Client: The target is an HTH cro/C1-type domain-containing protein: MITRPSYLDVFCRRLKQARQAKGLSQKQLGIAAGIDEFVASTRINRYEKGVHEANIQIAQHLATVLGVPLAYLYTEDDELAELMLIFLVLAKPGRGEVMNVARRQRSE

The starting nanobody, numbered sequentially along its chain, is: QVQLVESGGGLVQAGGSLRLSCAASGRTDSIYAMGWYRQAPGKQRELVAAITIRGSKSYGDFVKGRFTISRGNAKNTVYLQMNSLSVEDTAVYYCAASTFDFEVDLASHPNLYSYWGQGTQVTVSS

A model of the two together, with the target as the first chain:
């Protein structure tokens, strides 16, 4: 049995989740990310299934279309990944408050 | 992993009503919010209604009191009662679930939902 690296499993899951949240088909995502329209659906499907690993340039294009940070697609910690998405939707005062709370914590 | 299965969609005349159901299965102990989104062809997904584990509710502005979200006796089922339907309500309705315990005012951000159903078609005819 051959197992995939954990970062690839994370990428596949987060890519699909972000695409579904944006309401895009695999074809729509691929075209928006600059993939040729005749192979867009197949290529995105291969990325989501882990059959083909996106290089970092392609991963950045996908993250941009999906409105998520590139790092989100590779973040294994579900709580940290969700915090990234929350942070993106906060206005400046809210982001400042999150940062203030985080900065007051001590490792105990 | 969580699986979401919608039911209750269909064809209804304007002014009519439908009740949608969504059942979650799998690791449902990690779910902190569930809701309904809809998407018409060529449009973006938009919040219809959401309910948190604490019972707080949020509705899309277009709902205008016509729809009610509720949770079944088991915490892993939600319902959407849809009344006074109009042709503008025609869309695919998706159940969504979040593993993050956010305040209900963030419910309109679809990227905060980790799991999505396959959708159920609601078609409102005049």
């Amino acid at each position: 049995m051959i197992t995939r690296p954990s970062y690839l499993d994370v990428f596949c899951r987060r890519l699909k989740q972000a695409r579904q949240a944006k309401g895009l088909s695999q074809k729509q995502l691929g075209i928006a990310a600059g993939i040729d329209e005749f192979v867009a659906s197949t290529r995105i499907n291969r990325y989501e299934k882990g059959v083909h690993e996106a290089n970092i340039q392609i991963a950045q294009h996908l993250a941009t279309v999906l409105g998520v940070p590139l790092a989100y697609l590779y973040t294994e910690d579900d709580e940290l990944a969700e915090l990234m998405l929350i942070f993106l939707v906060l206005a400046k005062p809210g982001r400042g408050e999150v940062m203030n709370v985080a900065r007051r914590q001590r490792s105990e | 992993q969580v699986q979401l299965v919608e039911s209750g969609g269909g064809l209804v005349q304007a002014g009519g009503s439908l009740r949608l159901s969504c059942a979650a299965s799998g690791r449902t102990d990690s779910i902190y919010a569930m809701g309904w989104y809809r998407q018409a062809p060529g449009k973006q997904r938009e919040l219809v209604a959401a309910i948190t584990i604490r019972g707080s509710k949020s509705y899309g502005d277009f709902v205008k009191g016509r729809f009610t979200i509720s949770r079944g006796n088991a915490k892993n089922t939600v319902y959407l009662q849809m009344n006074s339907l109009s042709v503008e309500d025609t869309a695919v309705y998706y159940c969504a679930a979040s593993t993050f315990d956010f305040e209900v005012d963030l419910a309109s951000h679809p990227n905060l939902y980790s799991y999505w159903g396959q959708g159920t078609q609601v078609t409102v005819s005049s």

Consultant: Every structure and binding effect here comes from computation rather than measurement.

Client: Would the N111D, S114I variant bind the target more weakly than the starting design, or more strongly?

Consultant: More weakly, by prediction. The binder's Asn111 only grazes target Ala21 and Leu85, but its CDR3 neighbour Ser114 hydrogen-bonds to target Glu82 and, through its own backbone, to Gln17. Isoleucine lacks serine's hydroxyl, which may matter, though the variant cannot be placed reliably. The start remains our baseline.

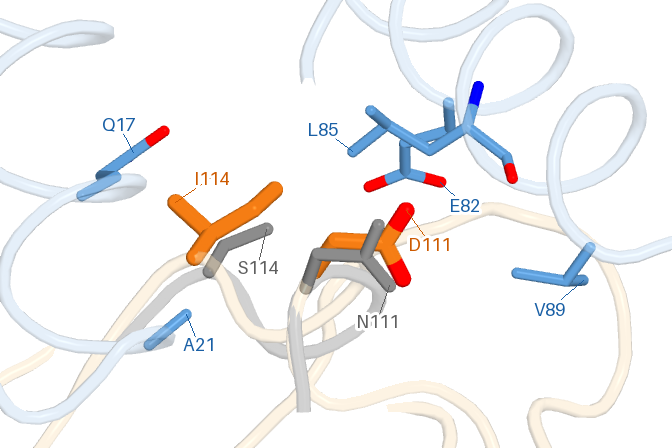
N111D and S114I overlaid on the baseline pose near target Gln17, Glu82 and Leu85, with old side chains gray, new ones orange and target residues blue. In every panel, a dashed line is a polar contact in that particular model; the description keeps to bonds found in a majority of the models.

Client: Say whether L106F with L112M hurts or helps binding.

Consultant: It is predicted to hurt. Binder Leu112 rests against target Leu85 and Ile86, while Leu106 brushes Ile86. Flexible methionine or bulkier phenylalanine may fit this hydrophobic helix face less well, but their contacts are uncertain.

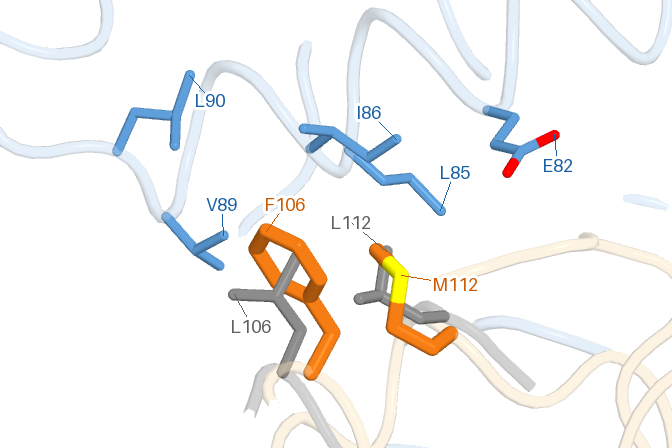
L112M and L106F beside target Leu85, Ile86, Val89 and Leu90.

Client: Say we engineer in F100R, L106Y and H109Y. Gain, loss, or no real change?

Consultant: A predicted loss, with no dependable pose. Binder Phe100 lies against target Glu82 and Ile86, and His109 against Val89. Arginine puts a charge where a nonpolar ring sits, though the added tyrosines could also be responsible.

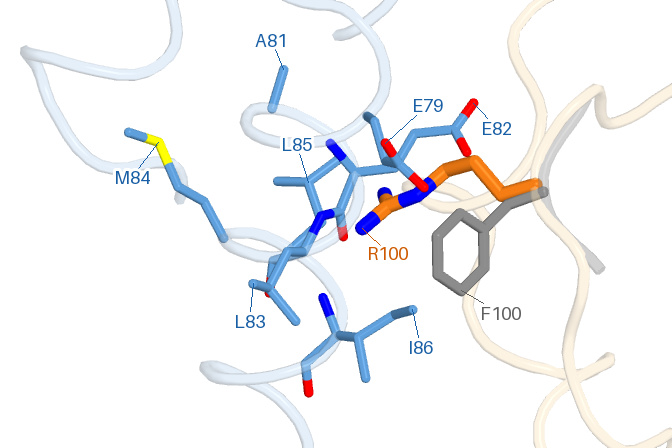
F100R overlaid on the baseline pose near target Glu82, Leu85 and Ile86.

Client: Would T99D, F100Y and S114G make binding weaker or stronger?

Consultant: Weaker is the expectation. The binder's Thr99 and Ser114 both hydrogen-bond to target Glu82. Glycine removes a hydroxyl, and aspartate could repel that glutamate, although the new arrangement is unresolved.

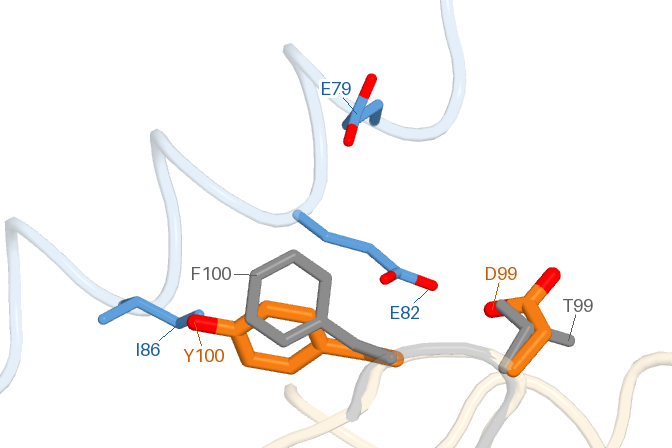
F100Y and T99D superimposed on the baseline pose beside target Glu79, Glu82 and Ile86.

Client: Does T99R with P110M hurt or help?

Consultant: It hurts in the model. This step replaces the threonine bonded to target Glu82 and the proline resting on target Ala21. Arginine might seem a natural partner for glutamate, but no trustworthy pose supports a salt bridge.

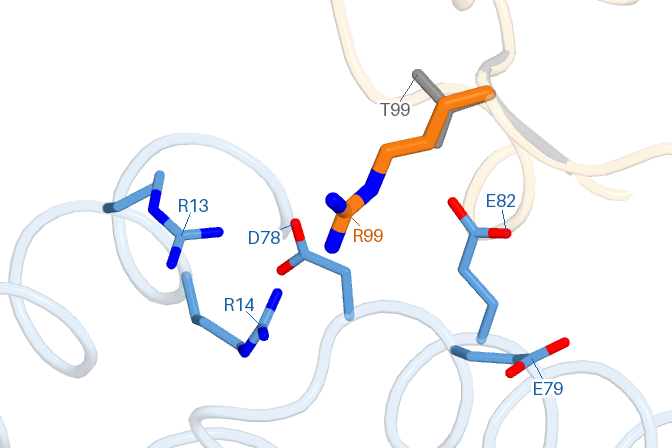
T99R laid onto the baseline pose among target Arg13, Arg14, Asp78 and Glu82.

Client: With P110T and L112W, is it gain, loss, or no real change?

Consultant: A computed loss. Threonine gives up proline's rigidity beside target Ala21, and tryptophan may be too large for leucine's place on target Leu85 and Ile86. Where either settles is unclear.

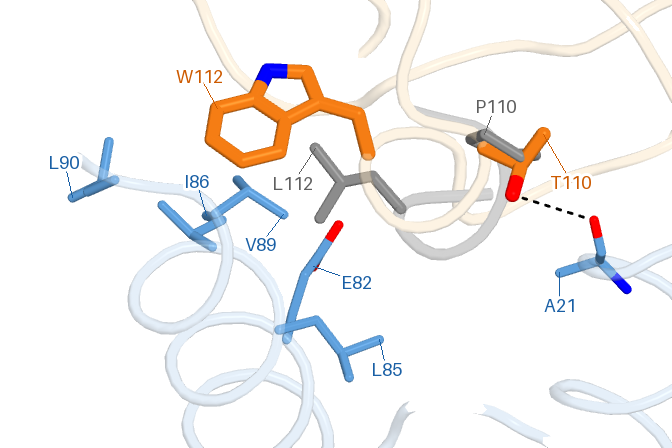
L112W and P110T with target Ala21, Leu85, Ile86 and Val89.

Client: Would a P110F, S114N variant bind more weakly or more strongly?

Consultant: More weakly, the prediction says, and its placement is doubtful. Phenylalanine is much larger than the proline against target Ala21, and asparagine, although polar, may not reproduce serine's hydrogen bond to target Glu82.

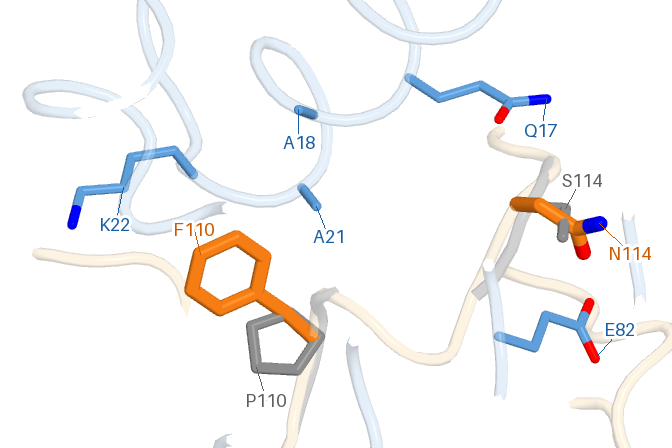
S114N and P110F overlaid on the baseline pose near target Gln17, Ala21 and Glu82.

Client: Tell me whether T99Y plus H109M hurts or helps.

Consultant: It is expected to hurt. Tyrosine holds its hydroxyl much farther out than the threonine bonded to target Glu82, and methionine replaces the ring lying on target Val89. Without a reliable pose, the cause stays open.

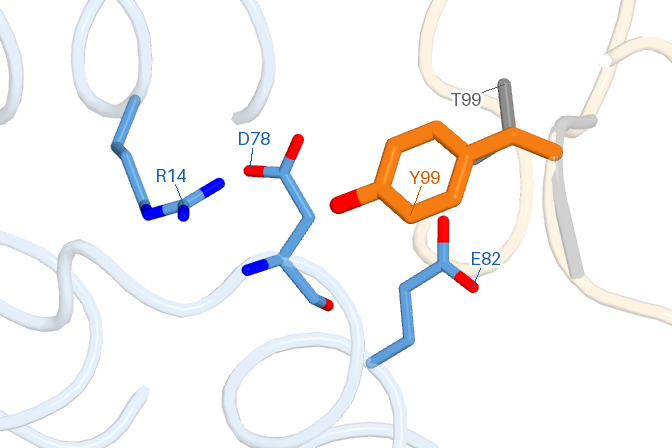
T99Y laid onto the baseline pose near target Arg14, Asp78 and Glu82.

Client: Suppose we introduce H109M, P110F and N111V. Gain, loss, or no real change?

Consultant: A modelled loss, with no clear binding position. Valine is a plausible match for target Ala21 and Leu85, which Asn111 skims, but the accompanying mutations replace the binder residues seated on Val89 and Ala21. Valine's own effect cannot be separated from theirs.

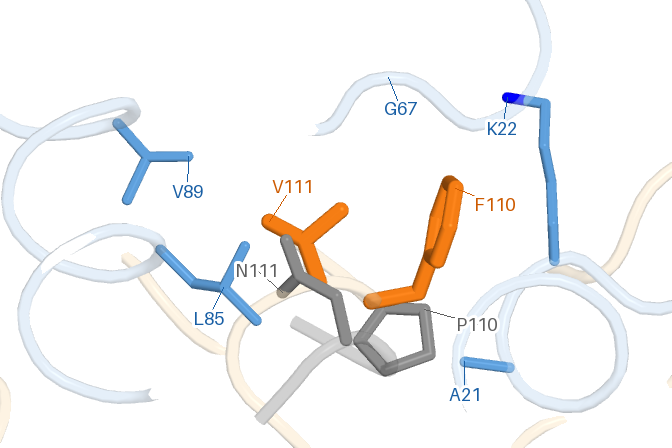
N111V and P110F near target Ala21, Leu85 and Val89.

Client: Would R54D, D105S and S114N weaken binding or strengthen it?

Consultant: Weaken it, by prediction. Binder Arg54 and Asp105 have no lasting target contact, so disturbing Ser114's bonds to target Gln17 and Glu82 is one possible cause. The altered charges could also act indirectly, and the variant's contacts are undetermined.

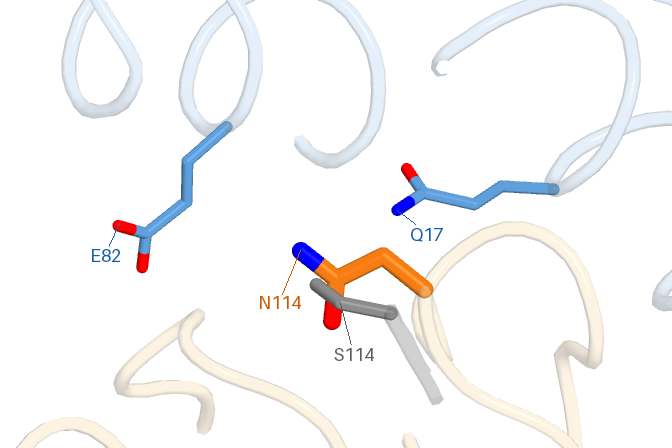
S114N beside target Gln17 and Glu82.

Client: Do T99D, F100Y and S114R hurt or help?

Consultant: They are predicted to hurt. All three positions engage target Glu82 in the baseline, and the variant finds no convincing pose. Whether glycine or arginine occupies binder position 114, the T99D and F100Y combination fares poorly, consistent with repulsion between acids but not proof of it.

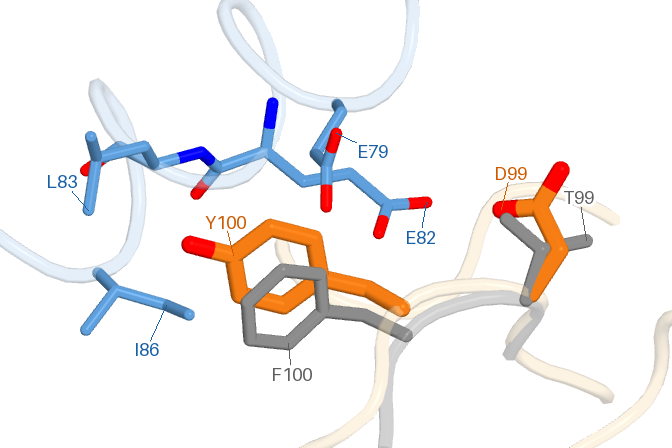
F100Y and T99D superimposed on the baseline pose near target Glu79, Glu82, Leu83 and Ile86.

Client: Say we put in H109G and P110S. Gain, loss, or no real change?

Consultant: An expected loss, so the baseline is still the starting design. These mutations remove the rings touching target Val89 and Ala21 and probably loosen the loop, though the resulting geometry is uncertain.

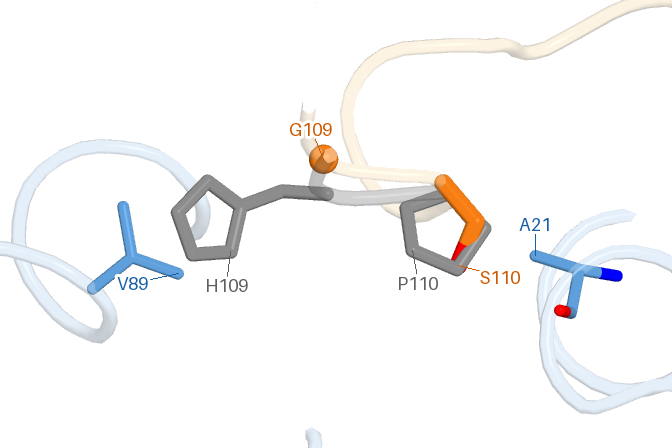
H109G and P110S overlaid on the baseline pose beside target Ala21 and Val89.

Client: Would the S56G, N111I variant bind more weakly or more strongly?

Consultant: Far more strongly, by prediction, and both mutations enter the baseline. Where Asn111 only grazes target Ala21 and Leu85, Ile111 nestles against Ala18, Val68 and Leu85. A branched hydrocarbon suits that nonpolar patch, making it the likelier cause, although it is not tested apart from S56G, a CDR2 position with no stable contact either way. Meanwhile, binder Phe100 trades target Ile86 for Leu85, and Thr99 loses its hydrogen bond to Glu82.

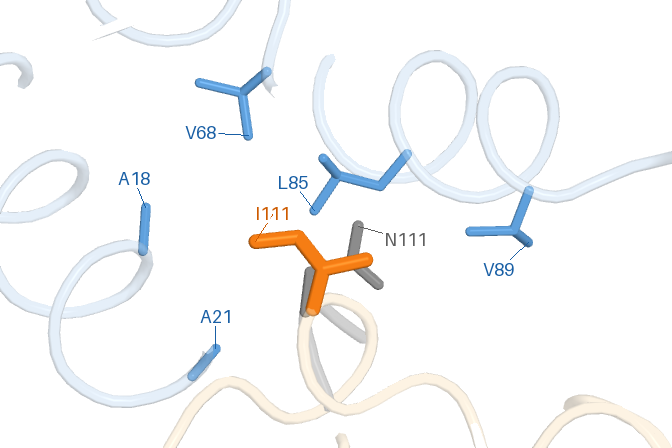
N111I among target Ala18, Ala21, Val68 and Leu85.

Client: On that baseline, do F100N, L106F and Y115Q hurt or help?

Consultant: They hurt badly in the model, leaving no credible pose. Binder Phe100 presses on target Glu82 and Leu85, whereas Leu106 only brushes Val89 and Tyr115 only brushes Gln17. Exchanging Phe100's broad ring for a small amide is the leading suspect.

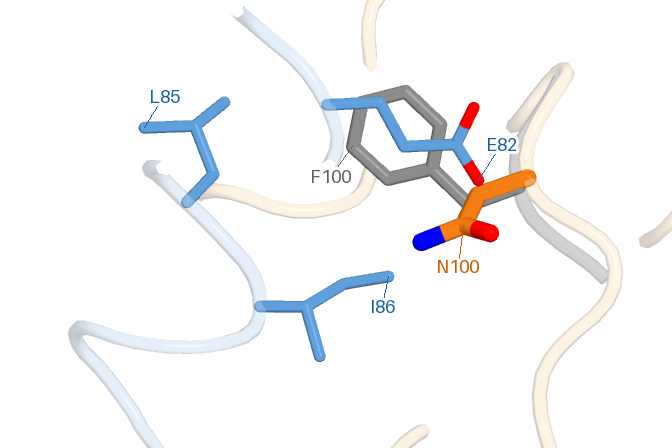
F100N laid onto the baseline pose by target Glu82, Leu85 and Ile86.

Client: And T99K with P110Y: gain, loss, or no real change?

Consultant: A large predicted loss, and the variant cannot be positioned with confidence. Binder Thr99 has no regular partner in this baseline, but Pro110 still sits on target Ala21. Its compact ring may also hold neighbouring Ile111 in place, which tyrosine might fail to do.

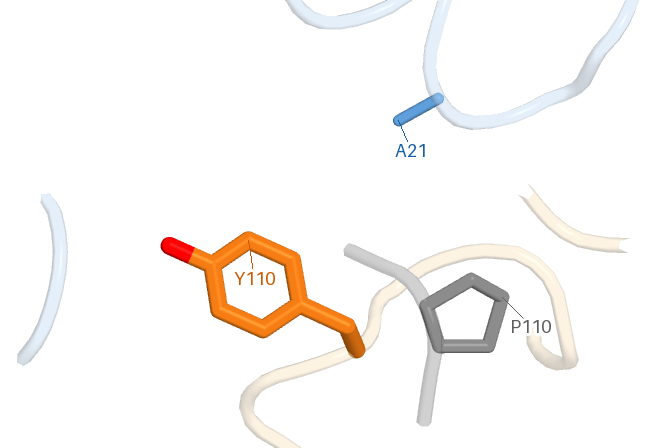
P110Y next to target Ala21.

Client: Would I53S, E103G and V104L give weaker binding or stronger?

Consultant: Stronger, as computed, so all three join the baseline. None of these binder positions touches the target consistently, before or after. Binder Phe100 shifts from target Leu85 back to Ile86, but the contacts do not explain the gain.

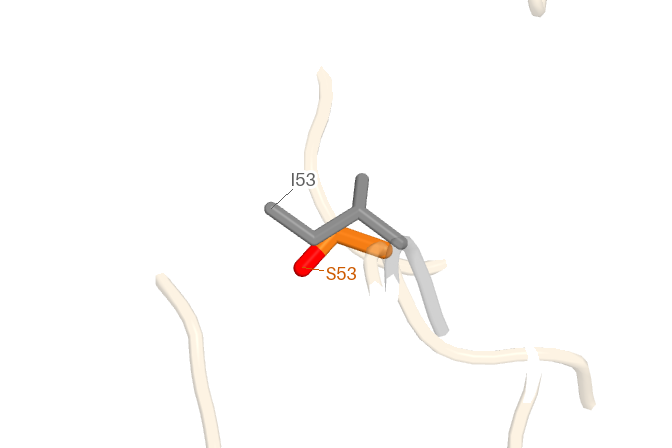
I53S, with no target residue close enough to be drawn.

Client: Say whether D29S, S98I and S114A hurt or help.

Consultant: They are predicted to hurt, and the baseline stands. Binder positions 29 and 98 make no persistent contact in either form. Ser114 by now only skims target Gln17, as does alanine. However, binder Leu106 loses its baseline packing against target Leu90, suggesting an indirect shift in CDR3.

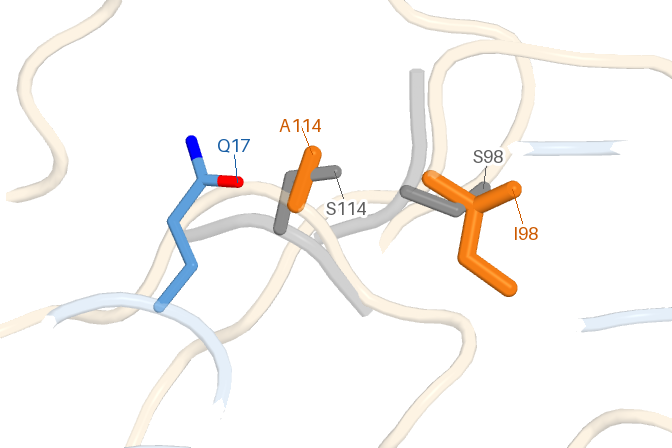
S114A and S98I with target Gln17.

Client: Say we combine R54G, K57T and S114A. Gain, loss, or no real change?

Consultant: No real change is predicted, so this step is not kept. The binder's CDR2 positions 54 and 57 remain without stable contacts, and residue 114 grazes target Gln17 as either serine or alanine. The hydroxyl seems dispensable here, which points toward D29S or S98I in the previous step.

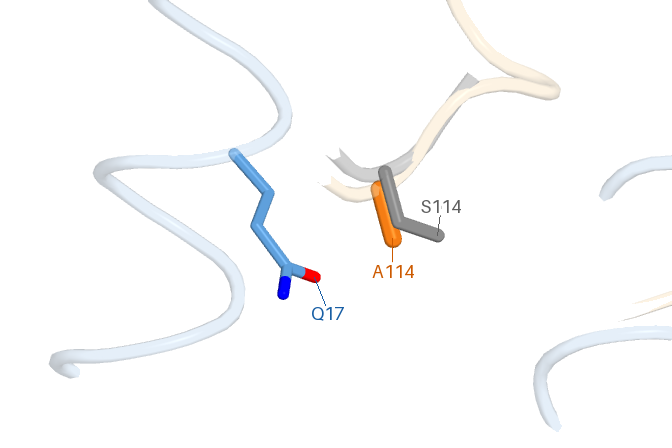
S114A near target Gln17.

Client: Which design is best overall?

Consultant: The one carrying I53S, S56G, E103G, V104L and N111I. It has a confidently modelled interface and is predicted to bind far better than the start: QVQLVESGGGLVQAGGSLRLSCAASGRTDSIYAMGWYRQAPGKQRELVAAITSRGGKSYGDFVKGRFTISRGNAKNTVYLQMNSLSVEDTAVYYCAASTFDFGLDLASHPILYSYWGQGTQVTVSS

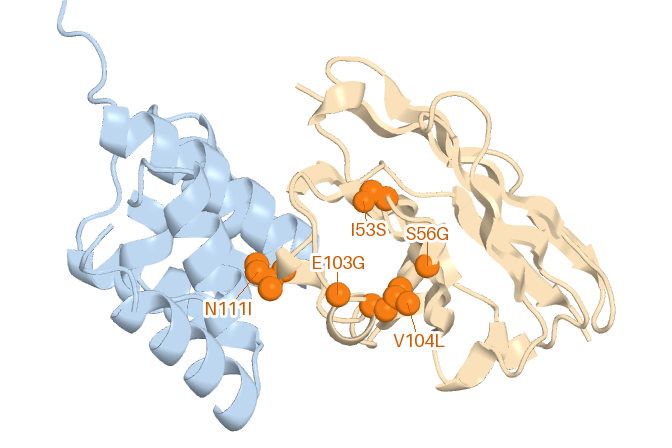
The whole final complex, with the target pale blue, the binder pale orange and side chains that differ from the start as orange spheres.

Client: What does this target want from a binder?

Consultant: The predictions favor a largely hydrophobic CDR3 face against its helices. That means isoleucine at binder position 111 for target Ala18, Val68 and Leu85, and leucine at 112 for target Leu85, Ile86 and Val89. Around them, the binder's aromatic Phe100 covers Glu82 and Ile86, aliphatic Leu106 meets Leu90, the His109 ring meets Val89, and compact Pro110 meets Ala21.

The framework contributes too, though no step varies it. Binder Gln39 and Arg45 hydrogen-bond to the target backbone at Gly23 and Gln20 respectively, and Trp116 lies on target Gln20 and Ala21. The initial hydrogen bonds from binder Thr99 and Ser114 are absent from the best design, so they appear replaceable.

The predictions disfavor variants that replace Pro110, His109 or Leu112, put a polar or charged residue at 100, or put an aromatic ring at 106. Since those mutations always come with others, these are cautions about combinations. The favored pattern keeps the existing packing and adds a nonpolar side chain where a polar one scarcely reaches a hydrophobic patch.